Researcher: The target is peptidase inhibitor I78 from Sphingomonadales: MIHTGKLIAILPAAALAACATTSANEPGTPDAGNAETAMCDPAAAQSYVGQKATPQVGEQILDATGARQLRWGPPRTAFTMDFRQDRVNVMYDDAMTITQVTCG

The starting minibinder is: GLSEEELYEIALRMMKAFLKKQNISEDKIEDATELIMKYYDDYDDILELVEAVWKEFLKRQPDLDEDQRSNIKTAQYFIIEEVKKLKQ

Predicted starting complex, target first:
């Protein structure tokens, strides 16, 4: 077993002295509730434009953007404008090259 | 190179994984599997078989939403590319 389990008890983040009241503008102590407002950050995936459209790259884009859903956009496809905050759209061309990454 | 049976097994496995990722129910994934078995002898080329099965499967799925259809269409291309590599 590779050193697993040993890091689990690390979460004394609460011990970060929330009582310090050092009301920093950047609190730096994100709560578990942040998952509820997960957002898609398209800037985090712009480096994937120009790469090959593959399942693996799709997973990397999902991880990089924080999106919960990925939609592939084949060439010459027009989608209904239904804007979804948690969706990353990955468009590609006939050569299977990613041409655009957007959130919505 | 892989044998034709090995290529079919890989394509089938990829198809099931991609459909499951699109939340396609198990009974509909079973339907897609049966299409492969039904058309297996009708096509000499696994790439043509994959294309025909995908076309027929999508035609029989009126309830898929736009996102599912687009992702499943792209998965067809992923399978075709992988099979082409493995036939080398």
């Amino acid at each position: 077993m590779i050193h697993t389990g040993k890091l689990i008890a690390i979460l004394p983040a609460a011990a970060l002295a929330a009582c310090a009241t050092t009301s920093a503008n950047e609190p730096g102590t994100p709560d578990a509730g942040n998952a509820e407002t997960a957002m898609c950050d398209p800037a985090a995936a712009q480096s994937y434009v120009g790469q090959k459209a593959t399942p693996q790259v799709g997973e990397q884009i999902l991880d990089a953007t924080g999106a919960r859903q990925l939609r592939w956009g084949p060439p010459r496809t027009a989608f209904t404008m239904d804007f979804r905050q948690d969706r990353v759209n990955v468009m590609y061309d006939d050569a299977m090259t990613i041409t655009q990454v957007t959130c919505g | 190179g892989l044998s034709e049976e090995e290529l079919y097994e890989i394509a089938l496995r990829m198809m099931k994984a991609f459909l499951k990722k699109q939340n396609i129910s198990e009974d509909k994934i079973e339907d897609a599997t049966e299409l492969i078995m039904k058309y297996y002898d009708d096509y000499d080329d696994i790439l043509e078989l994959v294309e025909a099965v995908w076309k027929e499967f999508l035609k029989r799925q009126p309830d898929l939403d736009e996102d599912q259809r687009s992702n499943i269409k792209t998965a067809q291309y992923f399978i075709i590319e992988e099979v082409k590599k493995l036939k080398q």

Modeller: Every structure here, and every gain, loss or lack of change, is computed rather than measured.

Researcher: What does Q22D/W54H do? Neither binder residue, Gln22 in a loop or Trp54 in helix 3, steadily touches the target.

Modeller: This mutant is predicted to bind better and becomes the template. The new residues make no steady contact either, so contacts don't explain the gain.

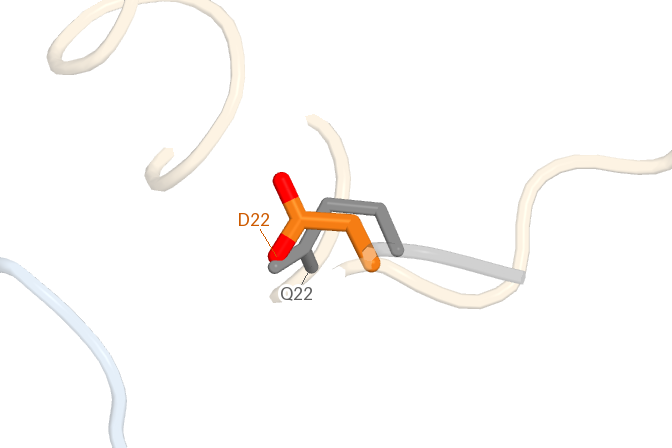
Q22D, with no target residue near enough to draw; close-ups show old side chains gray, new ones orange and target residues blue. In every panel, a dashed line is a polar contact in that particular model; the text follows the consensus of the predictions, so the two can differ.

Researcher: And E66Y/Y77L, in helix 4? Glu66 forms a salt bridge with target Arg71, touches Phe79 and hydrogen-bonds to Thr80; Tyr77 rests against target Tyr92 and Met96.

Modeller: Predicted binding is about the same, so the template stays. Tyr66 retains only target Thr80, and Leu77 only Met96. Packing changes elsewhere may offset the lost bonds.

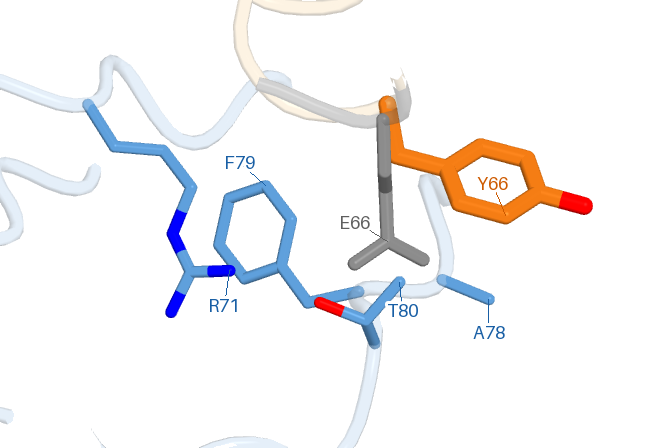
E66Y beside target Arg71, Phe79 and Thr80.

Researcher: What about D67N/N71P, in that same helix? Asp67 pairs with target Arg71 and Arg87, while binder Asn71 hydrogen-bonds to the backbone of target Leu70 and Trp72.

Modeller: It is predicted to bind far worse, with no reliable placement on the target. Asparagine removes the charge, and proline loses the bonding amide and may distort the helix. Either could be responsible.

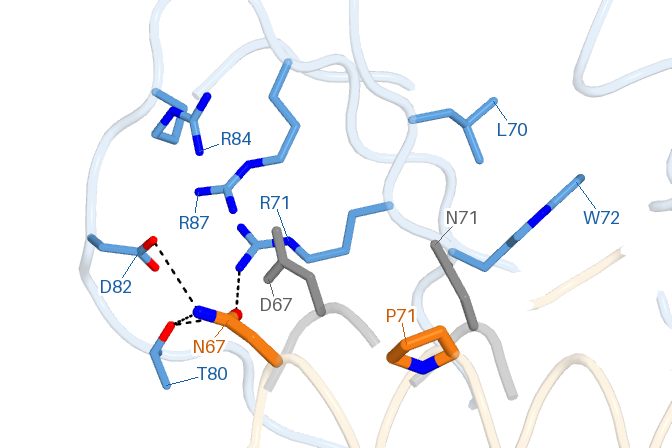
D67N/N71P with target Leu70, Arg71, Trp72 and Arg87.

Researcher: K20R/Y77R changes a loop lysine with no steady partner and the tyrosine lying against target Tyr92 and Met96.

Modeller: The prediction is essentially unchanged. Arg77 keeps both contacts, adds target Pro75 and pairs with Asp94, but repulsion from the target's nearby Arg76 may cancel any benefit.

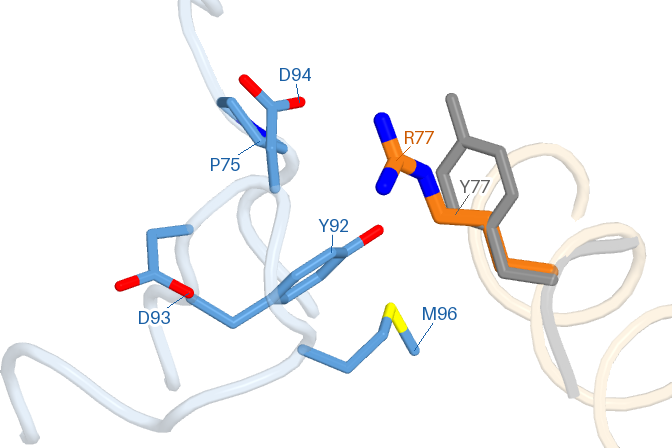
Y77R near target Pro75, Tyr92, Asp94 and Met96.

Researcher: How does D67E/K73R fare? Asp67 bridges the two target arginines, and Lys73, also in helix 4, touches target Pro74.

Modeller: This one is predicted to bind worse. Arg73 still meets the proline, but Glu67 keeps a salt bridge only with target Arg87. The longer acid probably fits the arginine pair less well.

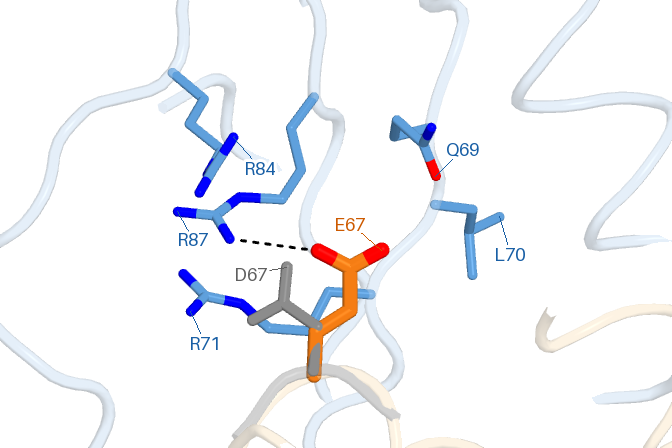
D67E with target Arg71, Arg84 and Arg87.

Researcher: And F78M/E81N, further along helix 4? Phe78 nestles among target Ala53, Thr54, Pro55, Trp72 and Met96, while Glu81 pairs with target Lys52.

Modeller: Predicted binding is far worse, and the binder shifts. Met78 loses target Met96, and Asn81 has no steady partner. A flexible chain may replace the ring poorly, though the lost salt bridge could also matter.

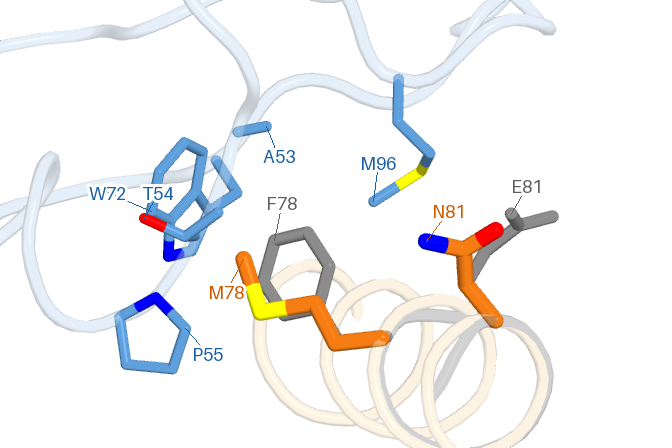
F78M/E81N near target Pro55, Trp72 and Met96, with the old binder overlaid on the new pose.

Researcher: What if F78V/E81H replaces that same ring and acid?

Modeller: It too is predicted to bind far worse. Both new residues touch only target Met96. Valine seems too small for this largely hydrophobic patch, but again the salt bridge disappears as well.

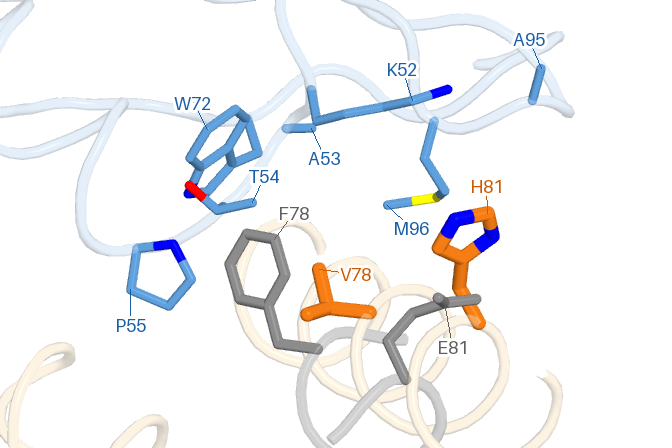
F78V/E81H with target Lys52, Pro55, Trp72 and Met96.

Researcher: K21R/F78Y alters the loop lysine paired with target Glu59 and adds a hydroxyl to the ring in that patch.

Modeller: The mutant is predicted to bind worse. Arg21 preserves the salt bridge, whereas Tyr78 keeps only target Thr54 and Pro55. The hydroxyl may be awkward to accommodate in this template.

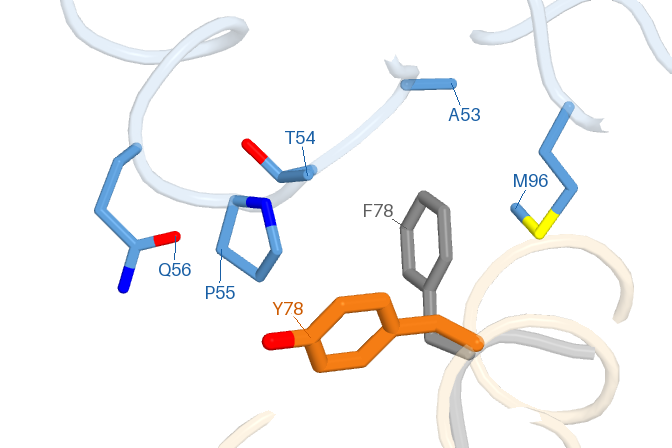
F78Y near target Thr54, Pro55 and Met96, with the old binder overlaid on the new pose.

Researcher: What about F18L/E34D? Phe18 in helix 1 touches target Pro55; Glu34 in helix 2 has no lasting contact.

Modeller: There is little predicted change. Leu18 still reaches the proline and Asp34 stays unengaged, so a smaller hydrophobic residue apparently suffices at 18.

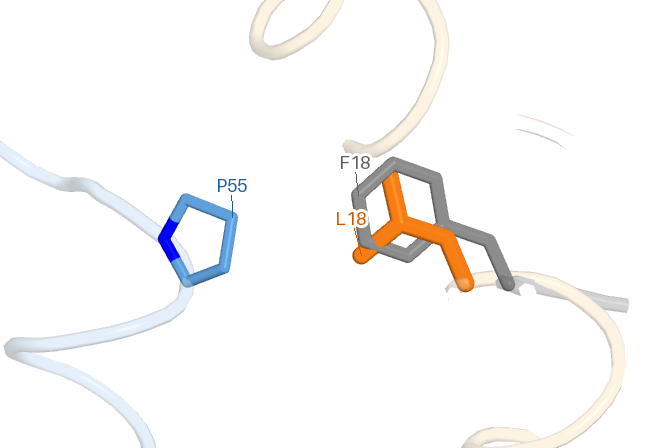
F18L beside target Pro55.

Researcher: And D67Q/F78H, replacing the acid at the target's arginine pair and the ring at its hydrophobic patch?

Modeller: Far worse binding is predicted. Gln67 disengages, and the binder moves, losing contacts including Lys21's bridge to target Glu59. His78 hydrogen-bonds to target Tyr92 and the Ala53 backbone, which apparently cannot compensate.

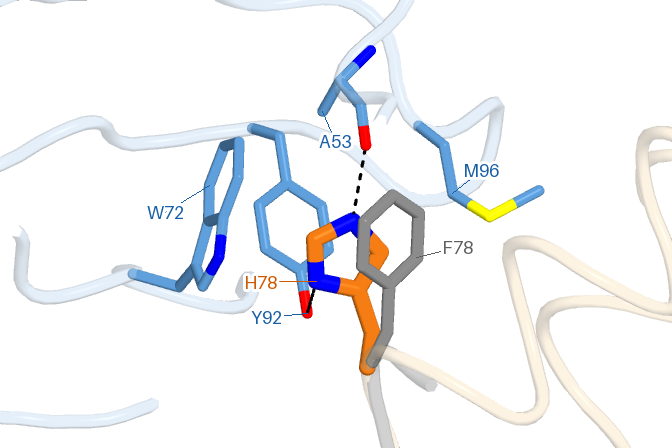
F78H among target Ala53, Trp72, Tyr92 and Met96, with the old binder overlaid on the new pose.

Researcher: How about K21R/L47R? Lys21 pairs with target Glu59, and Leu47 in helix 3 has no steady partner.

Modeller: It is predicted to bind better and becomes the template. Arg21 keeps the bridge and lies against target Glu59 and Leu62. Arg47 pairs with target Asp94, despite nearby Arg76. Binder Ala17 and Phe18 gain packing, while Phe78 loses target Ala53 and Trp72. Arginine's reach and charge plausibly help, but neither mutation can be credited alone.

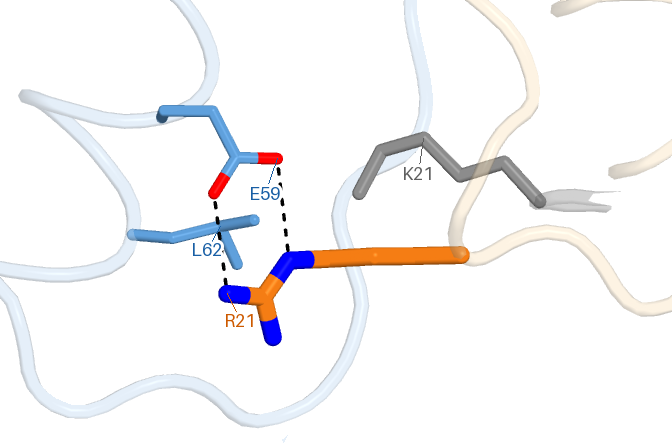
K21R with target Glu59 and Leu62.

Researcher: R21A/F78L changes that arginine at target Glu59 and Leu62, plus the ring now touching target Thr54, Pro55 and Met96.

Modeller: Against the new template, it is predicted to bind far worse. Ala21 makes no steady contact, binder Lys20 loses target Glu59, and Leu78 touches only target Ala53 and Met96. Lost charge pairing and lost aromatic packing may both contribute.

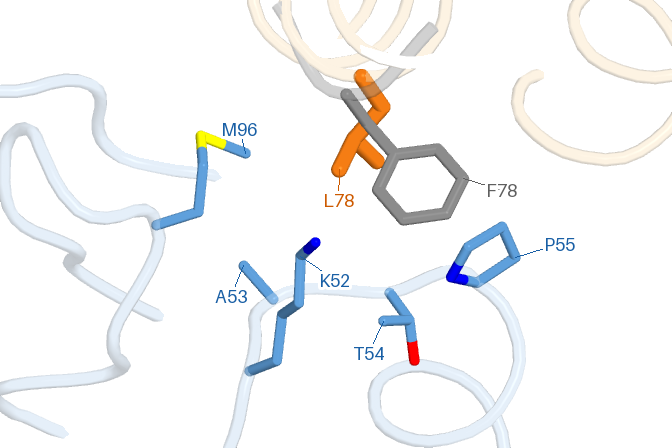
F78L near target Ala53, Pro55 and Met96.

Researcher: And R47L/E66D? Arg47 pairs with target Asp94, and Glu66 engages target Arg71, Phe79 and Thr80.

Modeller: The prediction is for worse binding. Leu47 disengages, Asp66 only grazes target Thr80, and the binder shifts, losing helix 1's added packing. Aspartate may be too short, but Tyr66 was tolerated without a salt bridge, so losing Arg47 may matter too.

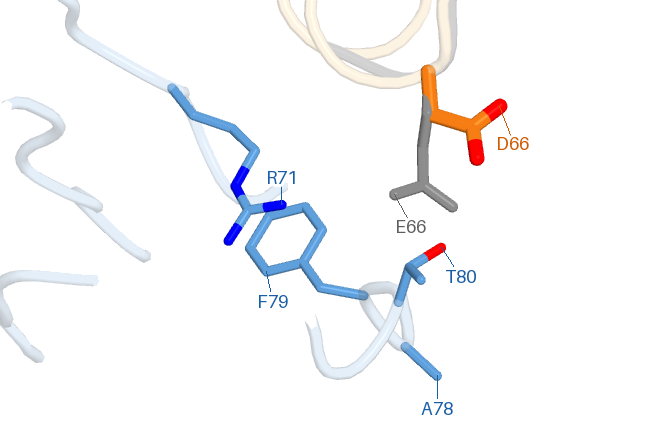
E66D beside target Arg71, Phe79 and Thr80.

Researcher: What does D27E/D31E do to two helix 2 positions without steady target contacts?

Modeller: Predicted binding stays level, probably because both keep their charge and remain out of contact.

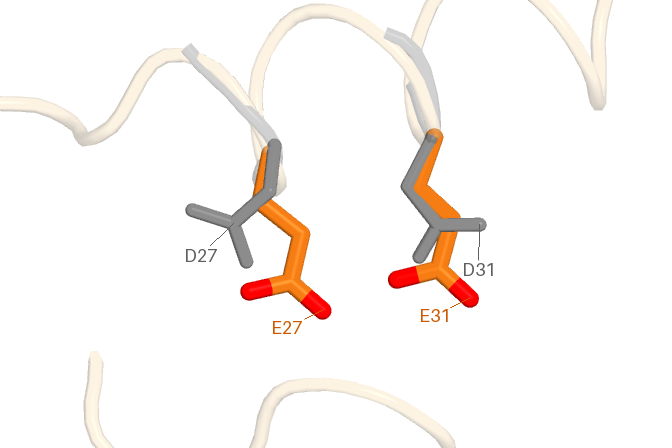
D27E/D31E, with no target residue near enough to draw.

Researcher: And K20N/K85R? Lys20 leans on target Glu59, and Lys85 in helix 4 sits near the like-charged target Lys52.

Modeller: The predicted effect is neutral. Asn20 just brushes the glutamate and Arg85 has no steady contact, suggesting both positions are peripheral.

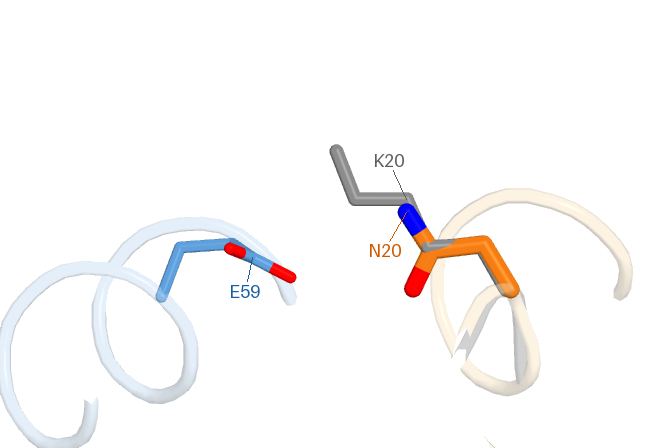
K20N beside target Glu59.

Researcher: What about F18Y/F78Y? Both rings touch target Thr54 and Pro55, with Phe18 also meeting target Trp72 and Phe78 target Met96.

Modeller: It is predicted to bind about as well, and the template stays. Tyr18 keeps its packing and hydrogen-bonds to the backbone of target Ala53; Tyr78 trades target Pro55 for Lys52. The new bond may offset a cost at 78, or this template may simply tolerate tyrosine.

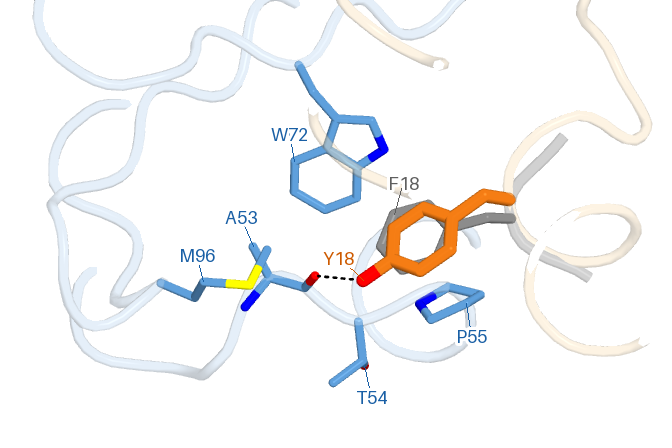
F18Y with target Ala53, Thr54, Pro55 and Trp72.

Researcher: Which design is best overall?

Modeller: The template carrying K21R/Q22D/L47R/W54H, predicted to bind far better than the start, with a confidently modelled interface: GLSEEELYEIALRMMKAFLKRDNISEDKIEDATELIMKYYDDYDDIRELVEAVHKEFLKRQPDLDEDQRSNIKTAQYFIIEEVKKLKQ

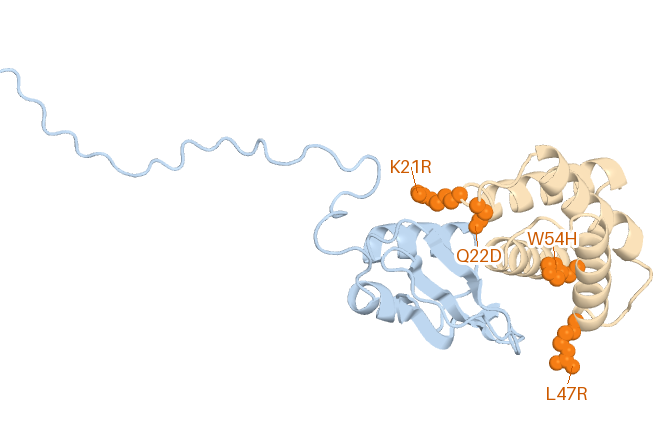
The final complex, with the target pale blue, the binder pale orange and side chains differing from the start as orange spheres.

Researcher: So what does this target want from a binder?

Modeller: The predictions favor an interface carried by helix 4, with Asp67 at target Arg71 and Arg87, Phe78 on the Pro55 and Met96 patch, and Glu81 facing target Lys52. Binder Glu66, Ser70, Asn71 and Thr74 supply hydrogen bonds, though 70 and 74 are never varied. Around that core, they favor a hydrophobic or aromatic residue at 18 and arginines at 21 and 47, reaching target Glu59 and Asp94.

They disfavor lengthening or neutralizing Asp67, proline at 71, and aliphatic residues or histidine at 78, and possibly shortening Glu66. Because the mutations come in pairs, each single-position preference remains an inference.